Substitutions in a nanobody against a spider mite dUTPase

The target is deoxyuridine 5'-triphosphate nucleotidohydrolase from Tetranychidae.

Target sequence: MSLFFSRCYSSASPLVKATSGSVGFDIKSFEHLILPVGKTVIVKTGIKVKPPEGTYVRIASRSGLASQGIIVHGGVIDPDYTGEIKVILHNCSDRHFIINKDMKIAQLIVEKAEFPELIEVEHIVDCSERGEKGFGSSGL

Starting nanobody, numbered sequentially along the chain: QLQLVESGGGLVQAGGSMRLSCAASGSVTTYNSGWHRQAPGKQRELVAAILDGVAAYDDSVKGRFTISRDNTKNTVYLQMNSLKVEDTAVYYCARSESNIRFDLYWGQGTQVTVSS

Here is the predicted structure of the unmutated complex.
Amino acid sequence: MSLFFSRCYSSASPLVKATSGSVGFDIKSFEHLILPVGKTVIVKTGIKVKPPEGTYVRIASRSGLASQGIIVHGGVIDPDYTGEIKVILHNCSDRHFIINKDMKIAQLIVEKAEFPELIEVEHIVDCSERGEKGFGSSGL
Amino acid sequence: QLQLVESGGGLVQAGGSMRLSCAASGSVTTYNSGWHRQAPGKQRELVAAILDGVAAYDDSVKGRFTISRDNTKNTVYLQMNSLKVEDTAVYYCARSESNIRFDLYWGQGTQVTVSS
């Protein structure tokens, strides 16, 4: 399976796999900005993605930034989203943080998910073998 | 129309000091003031900024550079101490109406050259 990506701008930096064993792909800032103390900002990346069928993309924190108090909020990228990936960063630290273009600000993880049809019912049938017995249904 | 004029650049010996100034003219509605630099063959980078009176610095200049603002003169300064050869660049001041971005108004740049 492959993650396809493209650049919105020729000067955007490509996705990078950190190591051969990494689960994520590093994504870089397209902007120069301040991430103020205690604030949340949205950072452009100049990257679009298309994940494999049956998957979506999650934007995750990088440990180096997270250890400095810079974390990713949200980060669910639906597979039908065709726009530029934007990273929502929050500064939990006690100082303003400068983000420069091409700085690695997050990672993208391709994750499997079910895409079920949503159906409303009048009530949930709770007498099913599992629901009625909970975790103790196996004889606990 | 906002105009930004940098001054104070030039040649300086490594370990020396230099102060850049950025004077603004015209109607000023911007809140953020910052300094970018662009070394030969490199991307422009934000090195210092001031937001609501609080300064932020890139790690490469922290402890050596100080940004300050004189609201009465509508001027932003960058004091550069303990200069290194890698600080050689064209320095641009920037302002923005955004409280976090510096991409709306730019000066023409001033060259700083640090000799070893």

All structures and outcomes here are computed predictions, and none has been tested by experiment.

What happens when the starting nanobody, our first reference, takes L51N and A55T in CDR2 together with R101E in CDR3?

Result: The mutant ranks worse. Neither it nor the start can be placed reliably on the target, so contacts cannot explain the drop, and no single substitution can be blamed. The start remains the reference.

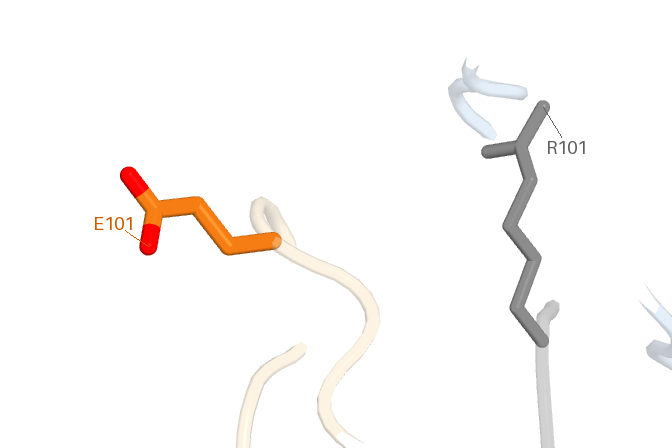
R101E, with the old binder laid onto the new pose, the old side chain gray and the new one orange; target residues, blue in the close-ups, are too distant here to be drawn. In every panel, a dashed line is a polar contact in that particular model; the text goes by what most predictions agree on, which may be fewer bonds.

What does V54R, a long, charged side chain in place of a short, nonpolar one, do in CDR2?

Result: It is predicted to improve binding. The nanobody now has a well-defined position, with R54 lying against target H96. Arginine's reach and flat end may suit the histidine ring, though the valine's contacts are unknown. This mutant becomes the reference.

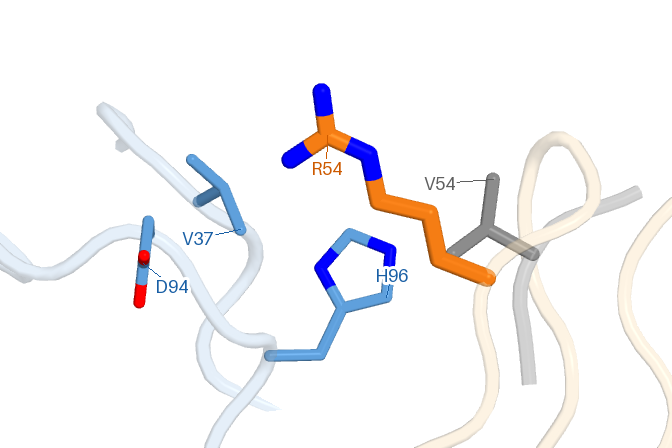
V54R with target V37, D94 and H96.

With R54 in place, how does L51N fare alone?

Result: Computed binding goes down. L51 rests against target I34, P36 and H96 and makes a backbone hydrogen bond to H96. Asparagine keeps that bond and the I34 contact but no longer packs against either ring. A polar amide probably covers this largely nonpolar patch less well, and leucine stays.

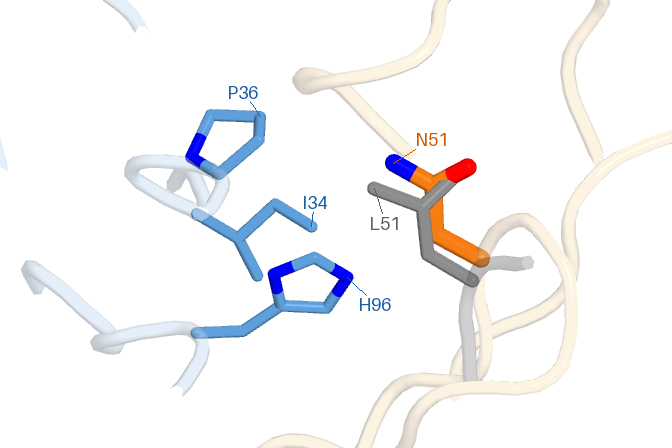
L51N with target I34, P36 and H96.

What follows from A56F, which adds an aromatic ring further along CDR2?

Result: The mutant ranks far worse. The methyl group of A56 sits against target H96 and I98, whereas with phenylalanine no dependable binding arrangement emerges. A likely reason is that the chains approach too closely here to admit a ring.

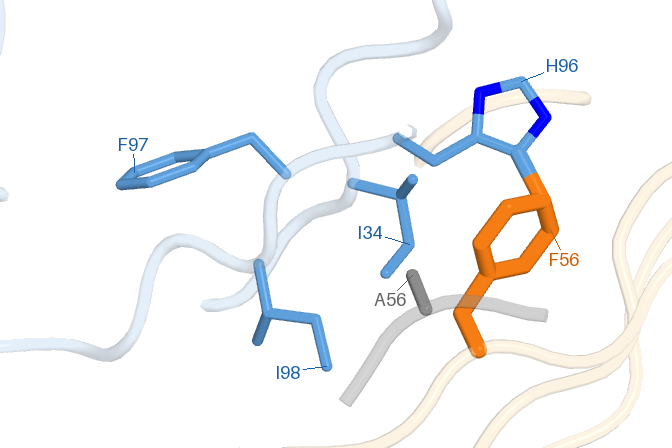
A56F with target I34, H96, F97 and I98.

How about A49W and L51W in CDR2, combined with I100L in CDR3?

Result: The combination is computed to be strongly unfavorable. In the reference, A49 grazes target I34 and I98, and L51 covers target I34, P36 and H96. Binder I100 nestles against target L33, P36 and V41, with a backbone-to-backbone hydrogen bond to I34. The mutant cannot be placed reliably. Two tryptophans may overfill the interface, but their effect cannot be separated from that of I100L.

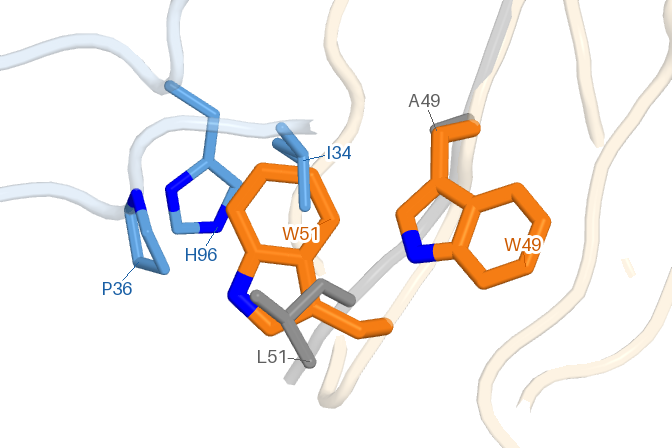
L51W and A49W, with the mutant laid onto the earlier design's pose, beside target I34, P36 and H96.

What does removing a CDR2 side chain with D58G do?

Result: Computed binding is about unchanged. D58 hydrogen-bonds to target N100, while glycine only brushes target I98. The bond seems to add little, perhaps because water can satisfy both partners equally well. The reference keeps D58.

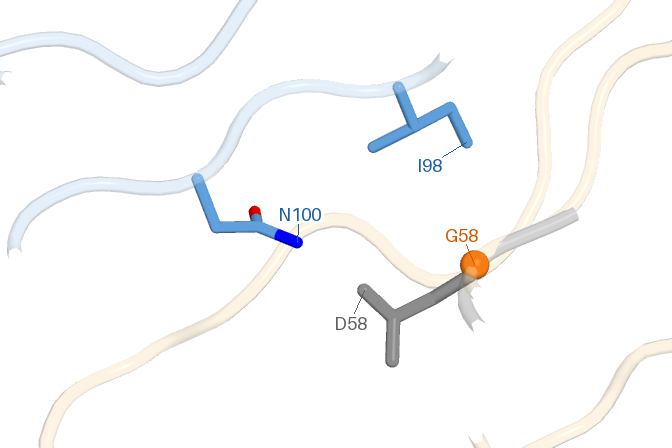
D58G with target I98 and N100.

How does position 56 respond to a flexible, charged side chain, as in A56R?

Result: The mutant is predicted to bind far worse. Alanine's fit against target H96 and I98 again gives way to an uncertain complex. Arginine and phenylalanine differ in chemistry but are both large, which suggests a shortage of room.

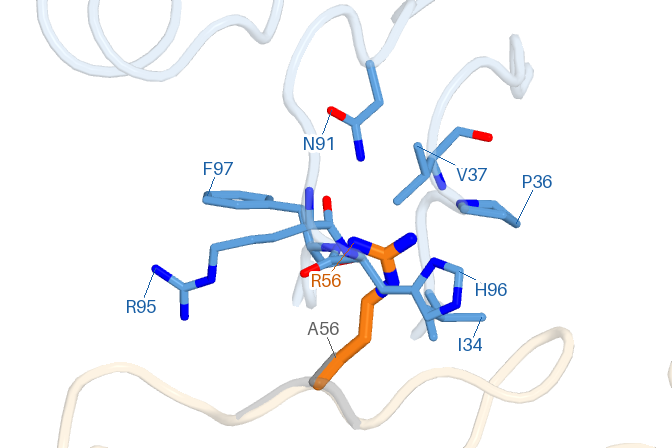
A56R, with the mutant laid onto the earlier design's pose, near target residues including I34, R95, H96 and F97.

What if L51M exchanges a branched nonpolar side chain for an unbranched one?

Result: It ranks about the same. Methionine retains the contacts with target I34 and P36 and the backbone bond to H96, but stops packing against H96. Meanwhile binder R54 reaches target V37, and binder I100 meets target I34. The gains and the loss may balance, and the reference is unchanged.

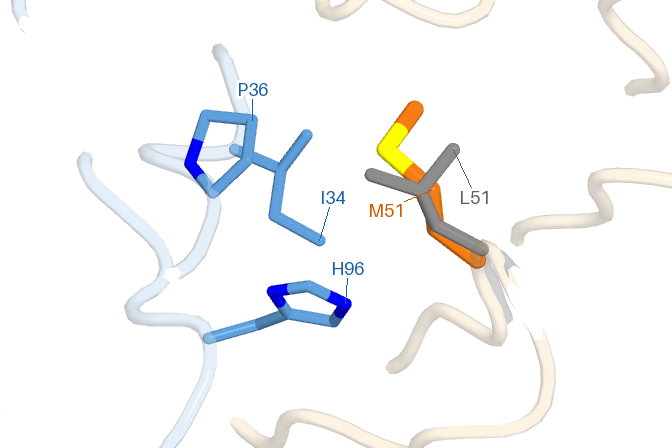
L51M with target I34, P36 and H96.

And what of an aromatic side chain at the same position, L51Y?

Result: Computed binding goes up. Tyrosine keeps leucine's contacts with target I34, P36 and H96, backbone bond included, and binder I100 gains packing against target I34. Methionine produces that gain too, so the advantage may instead come from the broad ring covering the patch more fully. The reference now carries V54R and L51Y.

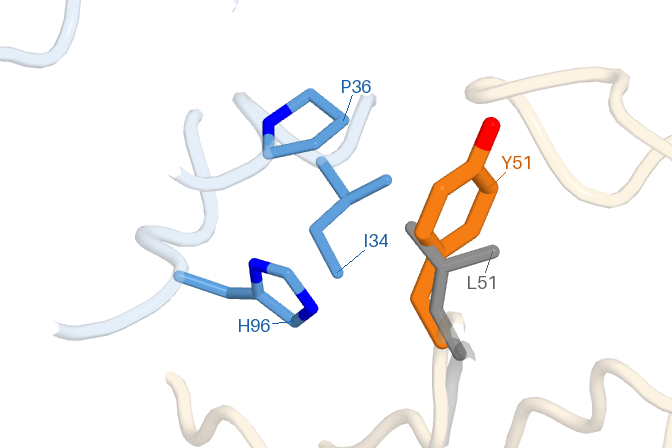
L51Y with target I34, P36 and H96.

What comes of N32L in CDR1 and I100V in CDR3, along with the reversal Y51L?

Result: The mutant is predicted to bind better. Binder N32 has no lasting contact, but L32 settles against target I34. Positions 51 and 100 stop packing against I34 while keeping their other contacts and backbone bonds. Binder Q43 gains a hydrogen bond to target D102, and binder R101 gains one to the backbone of target I42. Binder E45 and F102 lose their packing against target N100 and I34, respectively.

L32 seems to take over the covering of I34, though no substitution can be credited alone. The new reference is the start plus N32L, V54R and I100V.

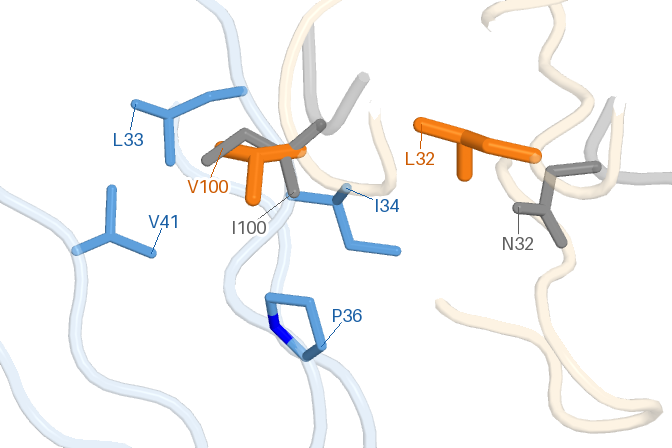
I100V and N32L with target L33, I34, P36 and V41.

What does L51Y do in this new setting?

Result: It is predicted to impair binding severely. Leucine and tyrosine both lie against target P36 and H96 and keep the backbone bond, so the contacts do not explain the drop. Perhaps, with binder L32 and V100 present, the larger ring no longer fits comfortably. The same substitution can have opposite effects in two backgrounds, and here L51 stays.

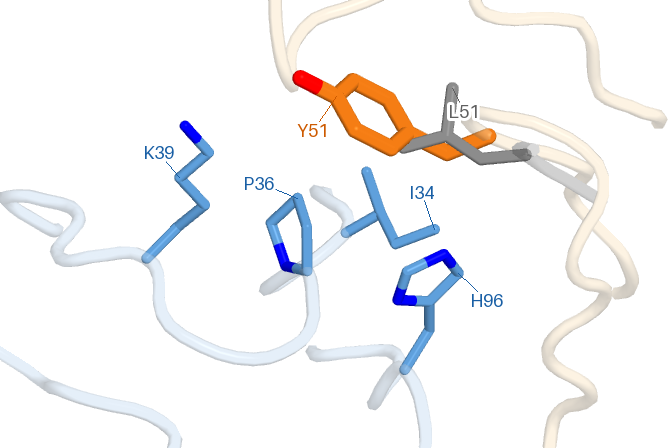
L51Y with target I34, P36, K39 and H96.

What if L51Y is accompanied by D58N and R101N?

Result: The mutant ranks far worse than the reference. Binder R101 forms a salt bridge with target E31, leans on L33 and bonds to the I42 backbone; the shorter, neutral asparagine only skims target H32 and L33. N58 trades the hydrogen bond to target N100 for faint contact with it and I98, while Y51 keeps leucine's partners. Binder Q43 and L46 also stop packing against target K101 and L33, respectively. Losing arginine looks costly, but L51Y alone already causes a large drop.

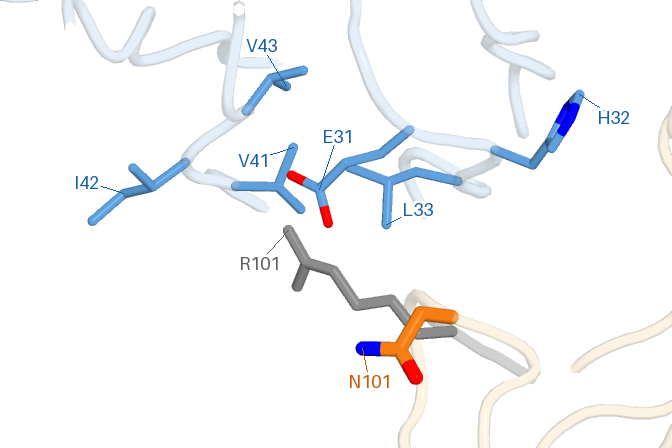
R101N with target E31, H32, L33, V41, I42 and V43.

How does the reference respond to L32D in CDR1 with N99E and R101I in CDR3?

Result: Computed binding goes down sharply. The mutant has no trustworthy placement. It puts a charge where L32 covers target I34, adds another where N99 grazes target I34 and P36, and removes the positive partner of target E31. This shift toward negative charge plausibly clashes with a nonpolar patch bordered by glutamate, although the individual effects are unresolved.

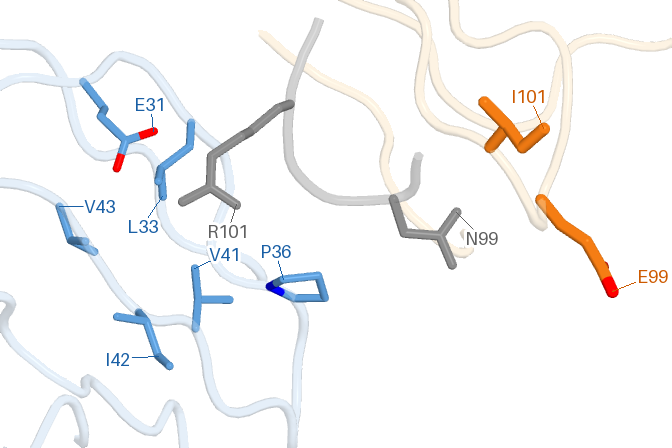
R101I and N99E, with the mutant laid onto the earlier design's pose, near target residues including E31, L33, P36 and I42.

What about changing position 99 alone, with N99T?

Result: The substitution is computed to be roughly neutral. Threonine, like asparagine, makes only glancing contact with target I34 and P36, so this side chain probably contributes little. N99 is retained.

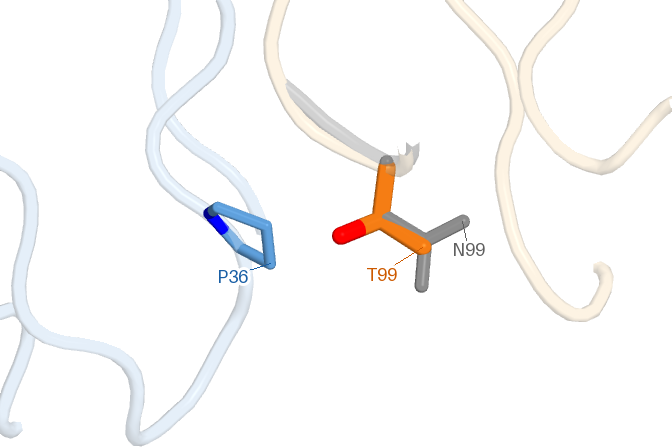
N99T with target P36.

What is the effect of R54Q, A56E and V100Y together?

Result: The mutant is predicted to bind far worse. Q54 keeps target H96 and bonds to the D94 backbone, but loses V37. E56 keeps target H96 and forms a salt bridge with R95, but loses I98. Binder Y100 preserves its backbone bond and the contacts with target P36 and V41, while packing against I34 instead of L33. The new polar links apparently fail to repay the disturbed nonpolar fit.

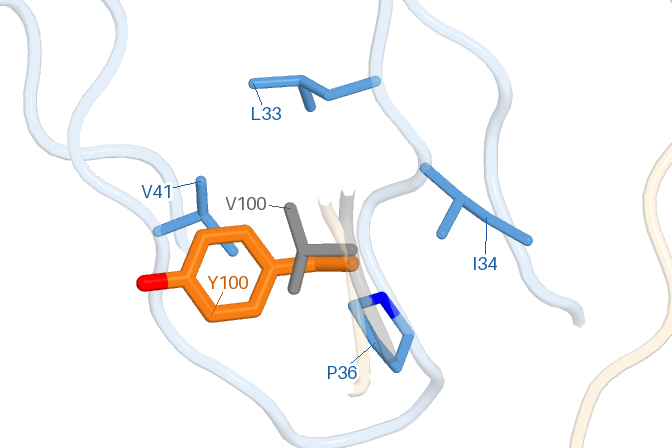
V100Y with target L33, I34, P36 and V41.

What does a single added hydroxyl group do, in A56S?

Result: It is computed to be strongly unfavorable. Serine stays against target H96 but loses alanine's contact with I98, and binder L46 comes away from target L33. Serine is small, so bulk seems an incomplete account of position 56. Together, the substitutions here suggest a need for a side chain that is both small and nonpolar.

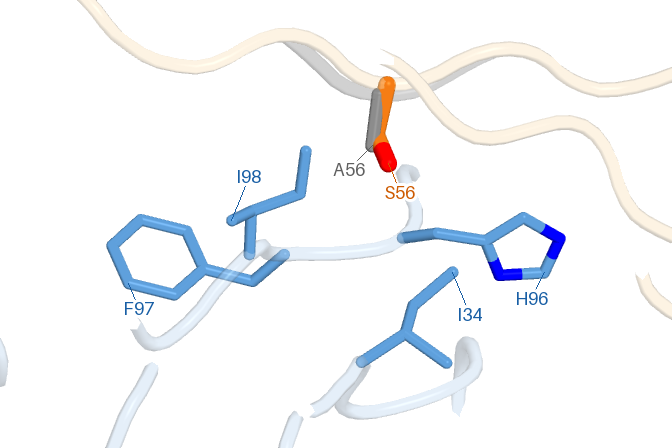
A56S with target I34, H96, F97 and I98.

How do R54K, N99L and R101N fare as a set?

Result: They rank far worse. Lysine keeps the charge and the contact with target H96 but loses V37. L99 still only brushes target I34 and P36, and binder A56 gains target F97. N101 retains just a faint contact with target L33, without the E31 salt bridge or the I42 bond. That loss is a plausible cause, though this mutant does not isolate it.

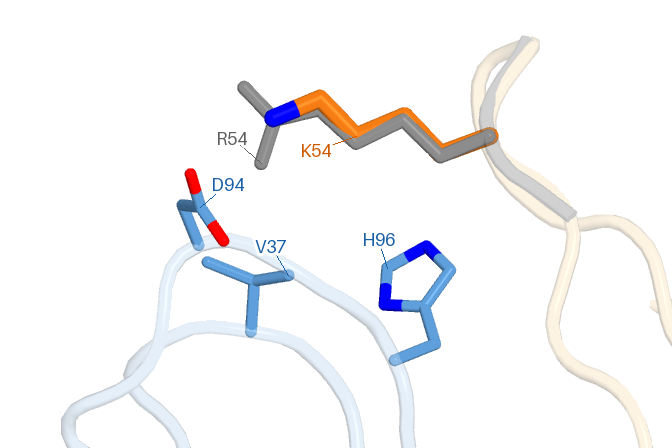
R54K with target V37, D94 and H96.

The best design overall carries N32L, V54R and I100V, and it ranks far better than the start. Its sequence is: QLQLVESGGGLVQAGGSMRLSCAASGSVTTYLSGWHRQAPGKQRELVAAILDGRAAYDDSVKGRFTISRDNTKNTVYLQMNSLKVEDTAVYYCARSESNVRFDLYWGQGTQVTVSS

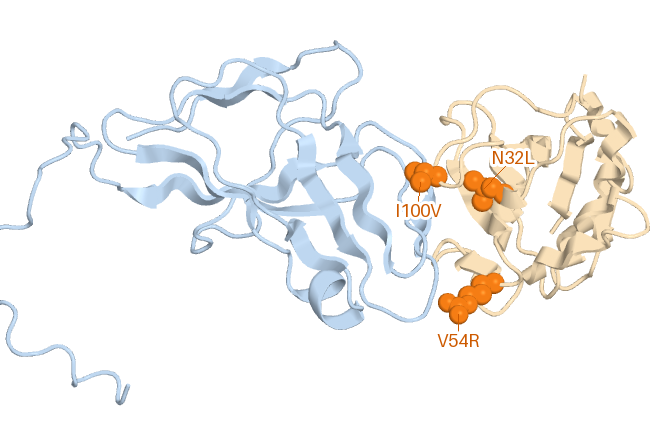
The whole final complex, with the target pale blue, the binder pale orange and the side chains that differ from the start as orange spheres.

What, then, does this target want from a binder? The predictions favor closely fitted nonpolar side chains over target L33, I34, P36, V41, H96 and I98. Binder L32 covers I34, L51 meets P36 and H96, and A56 fits against H96 and I98. Binder V100 lies on L33, P36 and V41 while pairing its backbone with I34, and framework L46 spans L33 and I98.

Around that core, the predictions favor binder R54 against target V37 and H96. They appear to favor R101 beside target E31 and I42 as well, although it is only ever replaced alongside other substitutions. Binder Q43 hydrogen-bonds to target D102, and binder R44 and L46 make backbone bonds to target H32 and N100. Binder positions 58 and 99 look more forgiving, accepting glycine and threonine, respectively.

The predictions argue against bulk or polarity at binder position 56, asparagine at 51 and, less certainly, tryptophans at 49 and 51 or acids facing the nonpolar patch. At 51 the choice depends on the rest of the binder: they favor tyrosine alongside N32 and I100, but leucine alongside L32 and V100.